Nanobody design against a Planctomycetota arsenate reductase

The target is an arsenate reductase from Planctomycetota, possibly a single domain of it: MAANVDWYYHRKGCNTCTRMQALLEERGIVPKETESANKVRYDVDQALELVRGMNRLVAAKGKSVVDLNLKSGDVDQETLTKHLIGPSGKLRAPAIRKGKTLLIGFHETAFDEFLS

The starting binder is a 125-residue nanobody (VHH): QVQLVETGGGLVQAGGSLRLSCAASGRDADDLPMAWFRQAPGTEREFVALIFYYGSTKYADSVKGRFVISRDNDKNMAYLQMNSLKSEDTAIYYCGAISPFRVPYYRDEDYYDYWGQGTQVTVSS

The two are predicted to dock like this:
């Protein structure tokens, strides 16, 4: 069966969001819920609440990818904020939740493997 | 899976104080932002206050400076300290819990997954 995506957060006019959308369509993945970053923004407090319920954070910025274990790791809030929050002070897009894993940003190789 | 039970309502004189408690039970009860709403006769349920797990808060303008929301994560409790009560504070007060993914909609009762039964607060003049 195709991988399930529970929540997809995207911004129209975002190049990395366009690439994420193409990957989801190629894999035949239809997210259970979709939310627009053009309409809804998560501030720092709200973004930190999102990751509190997650076991894993995979965050990409450019060619860099970090893969953080949130359940058993000692990841402080400053580190989380650096990966979650963009220049606007709000949660970065694109973002995907699959189960208890949160994906932030886009990295073709890393995210393609995760979504298989 | 989360059950919420409010206590602490009652009759109080205007200018007085009252403290509401919300006990949360069930799996993952301590993982959710918790809020208080209130409903007076003939009105819709309105947002009063929200507290995040880490202690940040949001308030309705009508209660800022008079009401204080707090929580005790070890006991799975949320509290609403209501001071300088006015007759317009008379309402049924409900404790609710909202998914972190829906938390930007925290003022909208339709986005809350869990509710208590409510507790009556009556402010007499």
């Amino acid at each position: 069966m195709a991988a399930n995506v529970d929540w997809y957060y995207h911004r129209k006019g975002c190049n990395t969001c366009t690439r994420m959308q193409a990957l989801l369509e190629e894999r035949g993945i239809v997210p259970k819920e979709t939310e627009s970053a053009n309409k809804v923004r998560y501030d720092v407090d709200q973004a930190l609440e999102l990751v509190r319920g997650m076991n894993r954070l995979v965050a990409a910025k450019g060619k860099s990818v970090v893969d953080l274990n949130l359940k058993s790791g000692d990841v402080d809030q400053e580190t989380l904020t650096k990966h979650l929050i963009g220049p606007s002070g709000k949660l970065r897009a694109p973002a995907i939740r699959k189960g208890k894993t949160l994906l932030i940003g886009f990295h073709e190789t890393a995210f393609d493997e995760f979504l298989s | 899976q989360v059950q919420l039970v409010e206590t602490g309502g009652g009759l109080v004189q205007a200018g007085g104080s009252l403290r509401l408690s919300c006990a949360a039970s069930g799996r993952d009860a301590d993982d959710l932002p918790m809020a208080w709403f209130r409903q007076a006769p003939g009105t819709e349920r309105e947002f009063v206050a929200l507290i995040f797990y880490y202690g940040s808060t949001k308030y309705a303008d009508s209660v800022k400076g008079r009401f204080v929301i707090s929580r005790d994560n070890d006991k799975n409790m949320a509290y609403l300290q209501m001071n300088s009560l006015k007759s317009e504070d008379t309402a049924i007060y409900y404790c609710g819990a909202i998914s972190p993914f829906r938390v930007p909609y925290y003022r909208d009762e339709d986005y809350y997954d869990y509710w208590g039964q409510g507790t009556q607060v009556t402010v007499s003049s």

The site on the target combines helical residues (D45, Q46, L48, E49, L50, Q77), strand residues (W7, E33, E35, R97) and loop residues (K39 through D43, and R52). It is rich in acidic side chains, with basic and nonpolar ones among them. Numbering runs sequentially along each chain and follows no antibody scheme.

All structures and binding outcomes here are computed predictions, with no measurements behind them. Each variant is compared with the parent sequence, meaning the best design up to that point. The first parent is the starting binder, which has no reliable modelled position on the target.

1. For predicted binding to the target, Y106T in CDR3 is harmful. It replaces a large aromatic side chain with a small, branched, polar one. Neither version docks convincingly, so no contact can account for the decline. Y106 stays.

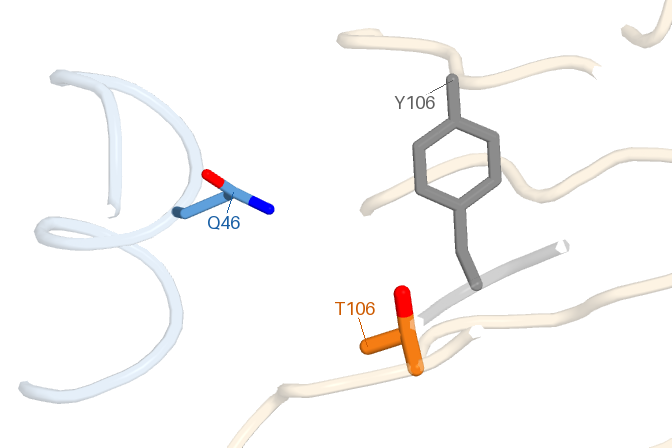
Y106T is shown near target Q46, with the old side chain in gray, the new one in orange and target residues in blue. In every panel, a dashed line is a polar contact in that particular model; some don't hold up in repeat predictions, and the text doesn't count them.

2. The Y53I variant, edited in CDR2, gives a loss in predicted binding relative to the parent sequence. Isoleucine keeps some hydrophobic bulk but gives up the ring and hydroxyl. The placement is uncertain both before and after, which leaves the cause open. The edit is dropped.

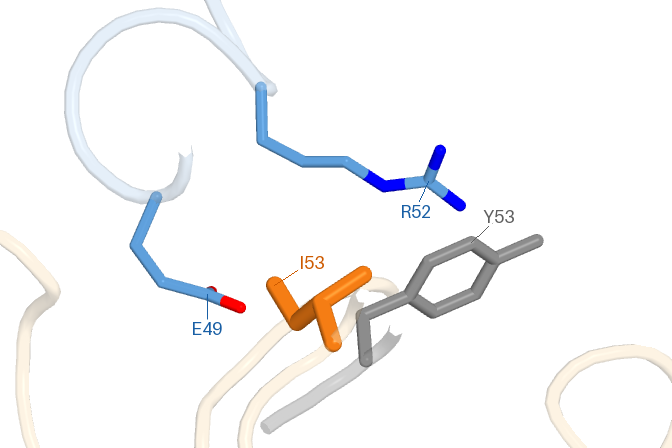
Y53I is shown with target E49 and R52.

3. I'd call F101V in CDR3 a predicted winner for binding the target. The binder now takes up a well-defined position, with V101 nestled against target W7, L50 and R97 and its backbone hydrogen-bonded to target Y42. A compact nonpolar side chain plausibly fits this patch where phenylalanine is too bulky, though there is no trustworthy F101 complex to compare. F101V enters the parent sequence.

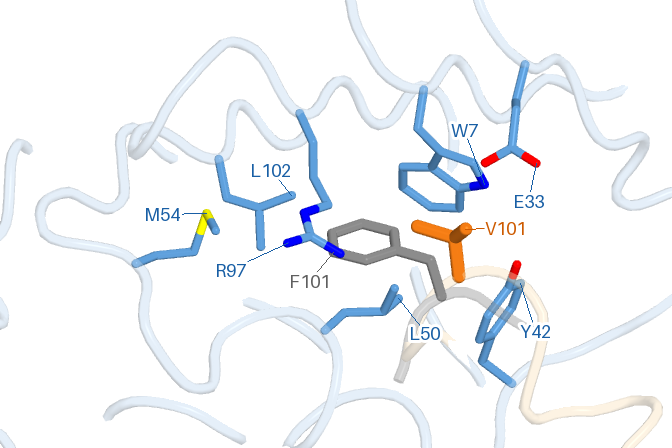
F101V is shown among target residues including W7, Y42, L50 and R97.

4. P104S in CDR3 leaves the binder's predicted hold on the target much looser than the parent's. P104 rests against target V40, Y42 and Q46, whereas the serine variant has no dependable docking. Proline offers a nonpolar ring and restricts the backbone, and losing either could matter. P104 is retained.

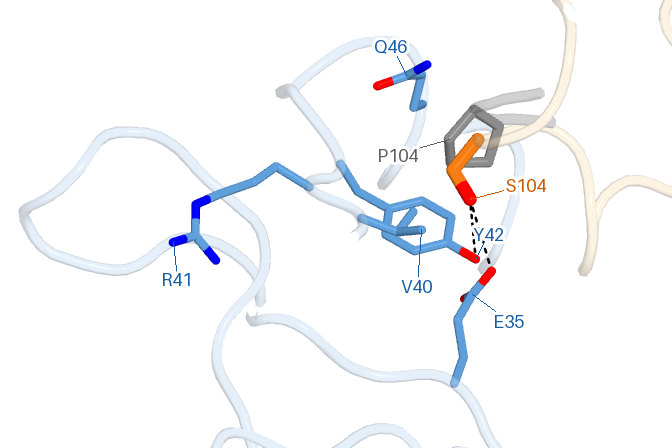
P104S is shown with target E35, V40, R41, Y42 and Q46.

5. For modelled binding, P104I is also very harmful. The proline's contacts with target V40, Y42 and Q46 again give way to an uncertain placement. Since a hydrophobic replacement fails as a polar one does, the position probably depends on proline's particular shape or its restraint of the loop. The parent is unchanged.

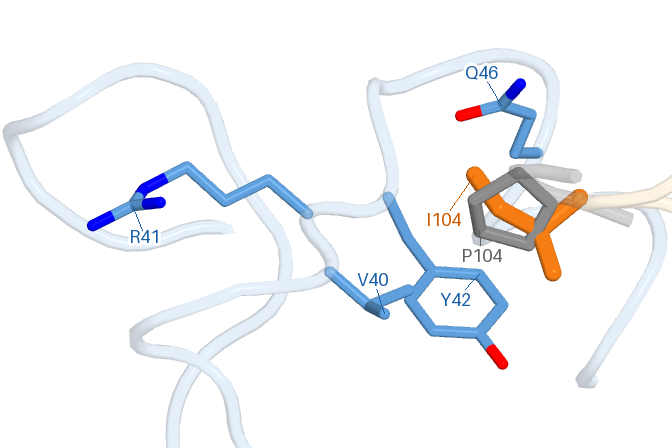
P104I is shown with target V40, R41, Y42 and Q46.

6. With Y54K in CDR2, the result is a loss in computed binding. The tyrosine lies against target L48 and R52, and with lysine the complex is no longer well defined. An aromatic ring can cover both a leucine and an arginine. Lysine likely supplies that surface poorly, while bringing positive charge close to target R52. Y54 stays.

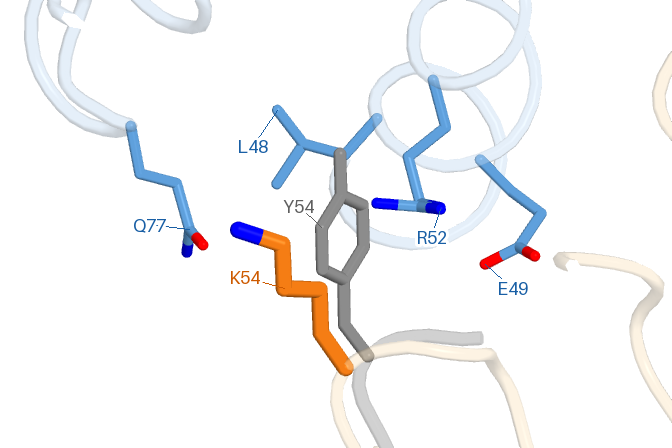
Y54K is shown with target L48, E49, R52 and Q77.

7. I'd count K58R in CDR2 as a winner for predicted binding. K58 forms a salt bridge with target D43, and R58 bridges to both D43 and D45. The charge is the same, so the benefit probably comes from arginine's reach and its broad guanidinium group, which can engage neighbouring carboxylates together. K58R is carried forward.

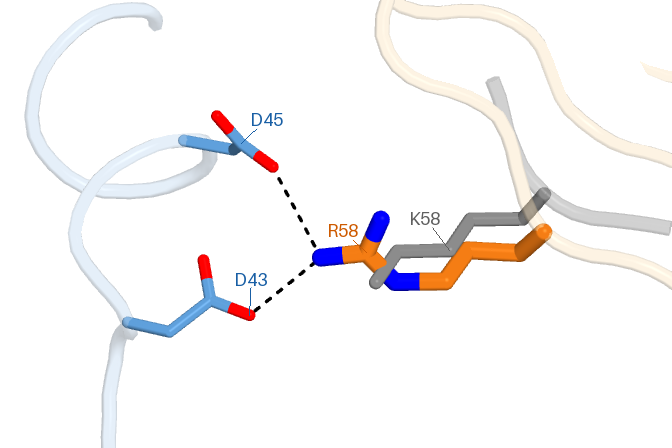
K58R is shown with target D43 and D45.

8. F52Y in CDR2 makes the modelled hold on the target tighter. The binder's F52 sits against target D45, Q46 and E49. Tyrosine preserves those contacts and adds a hydrogen bond to Q46. This is the likely source of the gain, as the hydroxyl finds a polar partner without disturbing the ring's fit. F52Y joins the parent sequence.

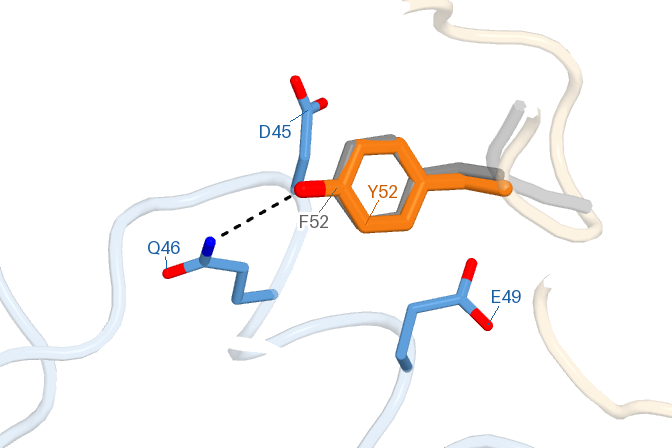
F52Y is shown with target D45, Q46 and E49.

9. S56E in CDR2 is severely harmful to predicted binding. S56 hydrogen-bonds to target D45, while the glutamate variant cannot be placed with confidence. The edit swaps a small donor for a longer, negatively charged side chain beside an aspartate, so repulsion and crowding are both reasonable explanations. S56 is kept.

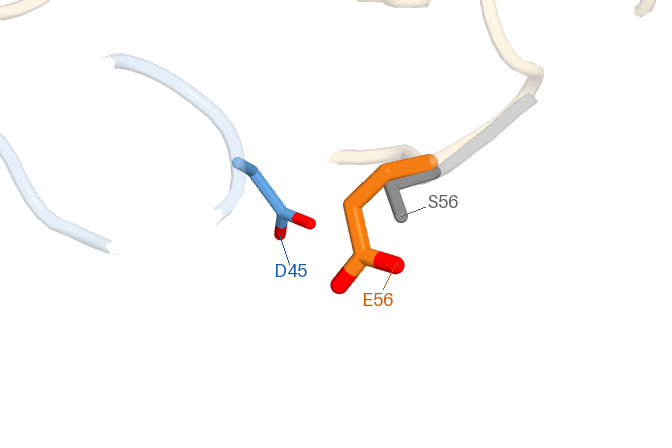
S56E is shown near target D45, with the variant superimposed on the earlier design's pose.

10. For the Y54G variant, the prediction is a large loss relative to the parent sequence. Glycine removes the side chain that covers target L48 and R52, and no reliable docking remains. Charge cannot explain this result, so together with Y54K it suggests that the ring's contact surface matters in itself. Extra backbone flexibility may add to the cost. The edit is discarded.

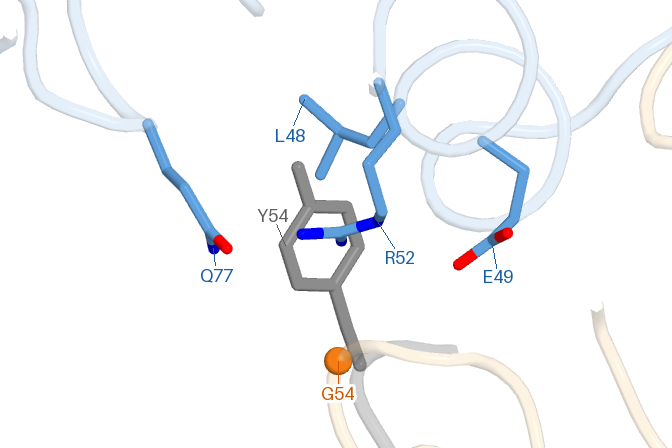
Y54G is shown with target L48, E49, R52 and Q77.

11. I'd call Y105F in CDR3 a loser for predicted binding, by a wide margin. Y105 hydrogen-bonds to target E35 and leans on E35 and V40. F105 instead lies against target W7, L50, M54 and R97, largely the patch that binder V101 occupies in the parent. V101 loses its contact with R97, and binder D31 no longer rests against target R52. The hydroxyl appears to anchor the ring at E35, and without it the interface rearranges into a less favorable form. Y105 stays.

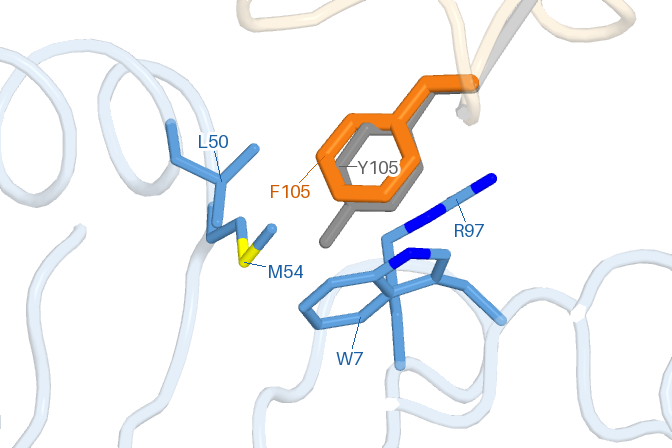
Y105F is shown with target W7, L50, M54 and R97, with the old binder superimposed on the new pose.

12. Y53V in CDR2 leaves the computed hold on the target looser. Y53 touches and hydrogen-bonds to target R52, and its backbone bonds to target E49. Valine keeps the backbone bond and touches both residues, but lacks the hydrogen bond to R52. Nearby, binder Y54 gains a backbone hydrogen bond and close contact with E49, while binder D31 stops resting against R52. With gains and losses mixed, the contacts do not single out a cause. Both valine and isoleucine fall short here, which suggests that tyrosine suits the position better than a branched aliphatic side chain. Y53 is retained.

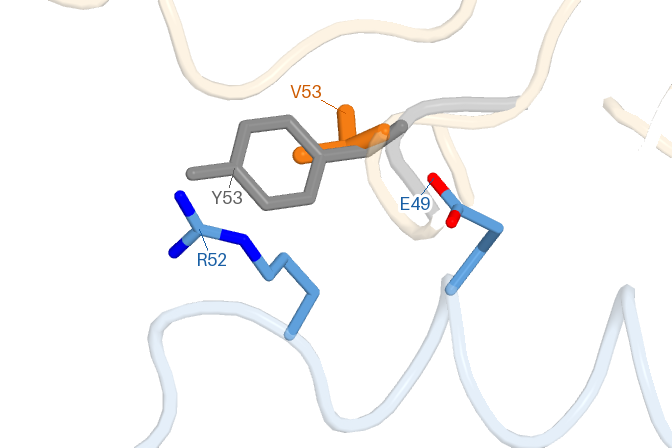
Y53V is shown with target E49 and R52.

13. For expected binding to the target, V103Y in CDR3 is strongly harmful. V103 touches target Q46, and the tyrosine variant has no settled position. Binder Y52 and P104 also meet Q46, so there may be too little room for another large side chain. The parent keeps V103.

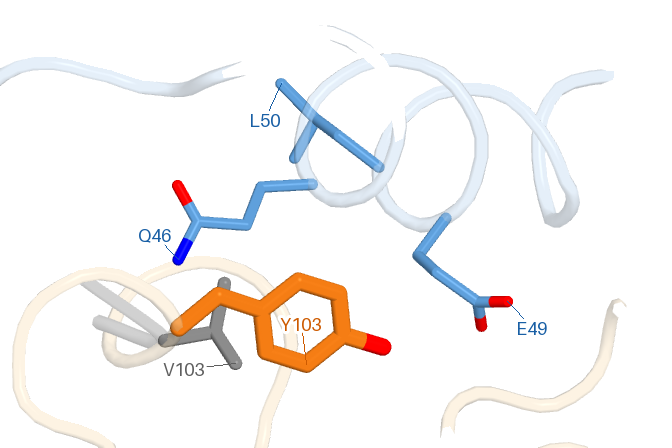
V103Y is shown with target Q46, E49 and L50.

14. The D31G variant, edited in CDR1, gives a gain in predicted binding over the parent sequence. D31 lies against target R52 and forms a salt bridge with it, whereas G31 hydrogen-bonds to R52 through its backbone. Binder Y53 also loses its hydrogen bond to R52, so that bond is probably not the main value of the tyrosine. The contacts alone do not explain the gain. Glycine may let the loop present its backbone to the arginine more comfortably, and an exposed salt bridge can be worth little once the cost of shedding water is paid. D31G is carried forward.

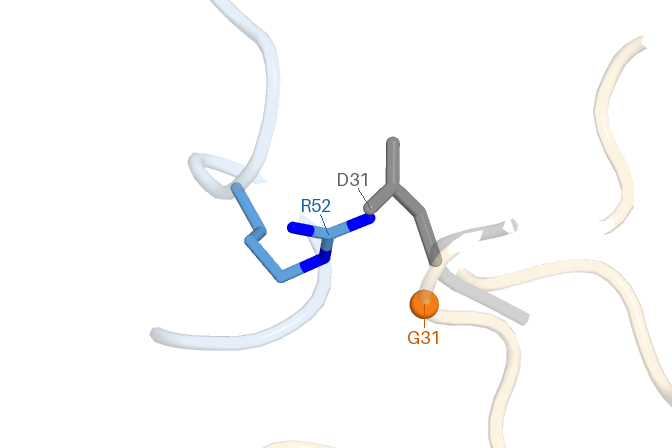
D31G is shown with target R52.

15. I'd rate Y52Q in CDR2 a heavy loser for modelled binding. The binder's Y52 covers target D45, Q46 and E49 and hydrogen-bonds to Q46, while the glutamine variant does not dock convincingly. Glutamine can form hydrogen bonds too, yet the complex is well defined only with phenylalanine or tyrosine. The ring therefore seems to be the foundation and the hydroxyl a refinement. Y52 stays.

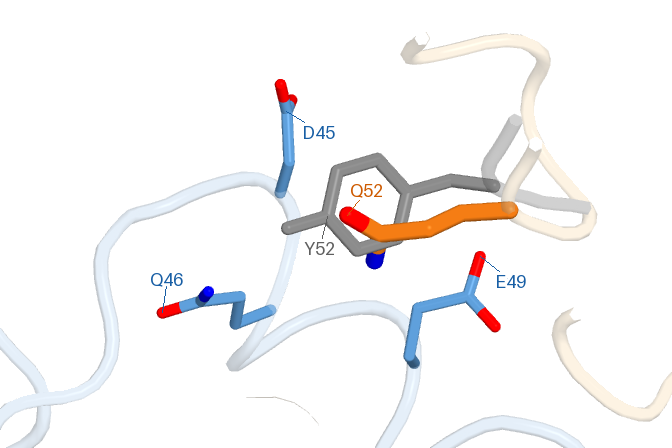
Y52Q is shown with target D45, Q46 and E49.

The best design overall carries D31G+F52Y+K58R+F101V. It has a confidently modelled interface and is predicted to bind far better than the starting binder.

Its sequence is: QVQLVETGGGLVQAGGSLRLSCAASGRDADGLPMAWFRQAPGTEREFVALIYYYGSTRYADSVKGRFVISRDNDKNMAYLQMNSLKSEDTAIYYCGAISPVRVPYYRDEDYYDYWGQGTQVTVSS

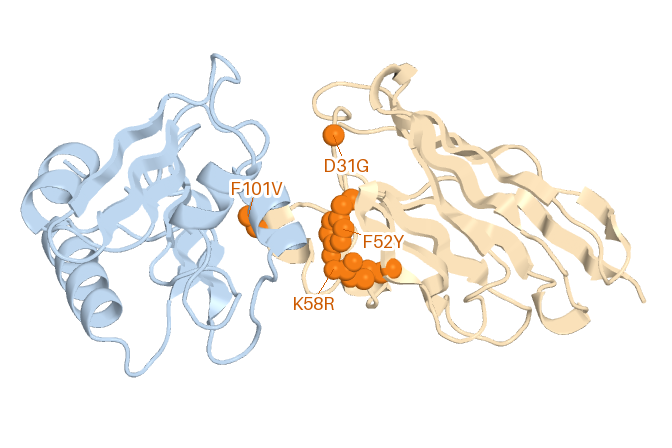
The whole final complex is shown with the target in pale blue, the binder in pale orange and the side chains that differ from the start as orange spheres.

The predictions favor a binder that covers the target's D45 to L50 stretch with CDR2 and CDR3. In CDR2, they favor tyrosine at 52 over the target's D45, Q46 and E49, and tyrosines at 53 and 54 around its R52 and L48. The acidic D43 and D45 are best met by arginine at binder position 58, with a small hydrogen-bond donor such as serine at 56.

In CDR3, the models prefer a compact valine at 101 for the target's W7, L50 and R97, valine at 103 beside Q46, and proline at 104 against V40 and Y42. Position 105 needs tyrosine's hydroxyl for target E35. In CDR1, glycine is preferred to aspartate at 31, where its backbone and that of binder D30 bond to target R52. Binder P33 and P100 also touch target E49, and binder R102 forms a salt bridge with target E33, but these residues and D30 remain untested.

On the binder, the predictions argue against large aromatics at 101 or 103, an acidic side chain at 56, replacing the proline at 104, removing the hydroxyl at 105, and giving up the rings at 52, 53 or 54.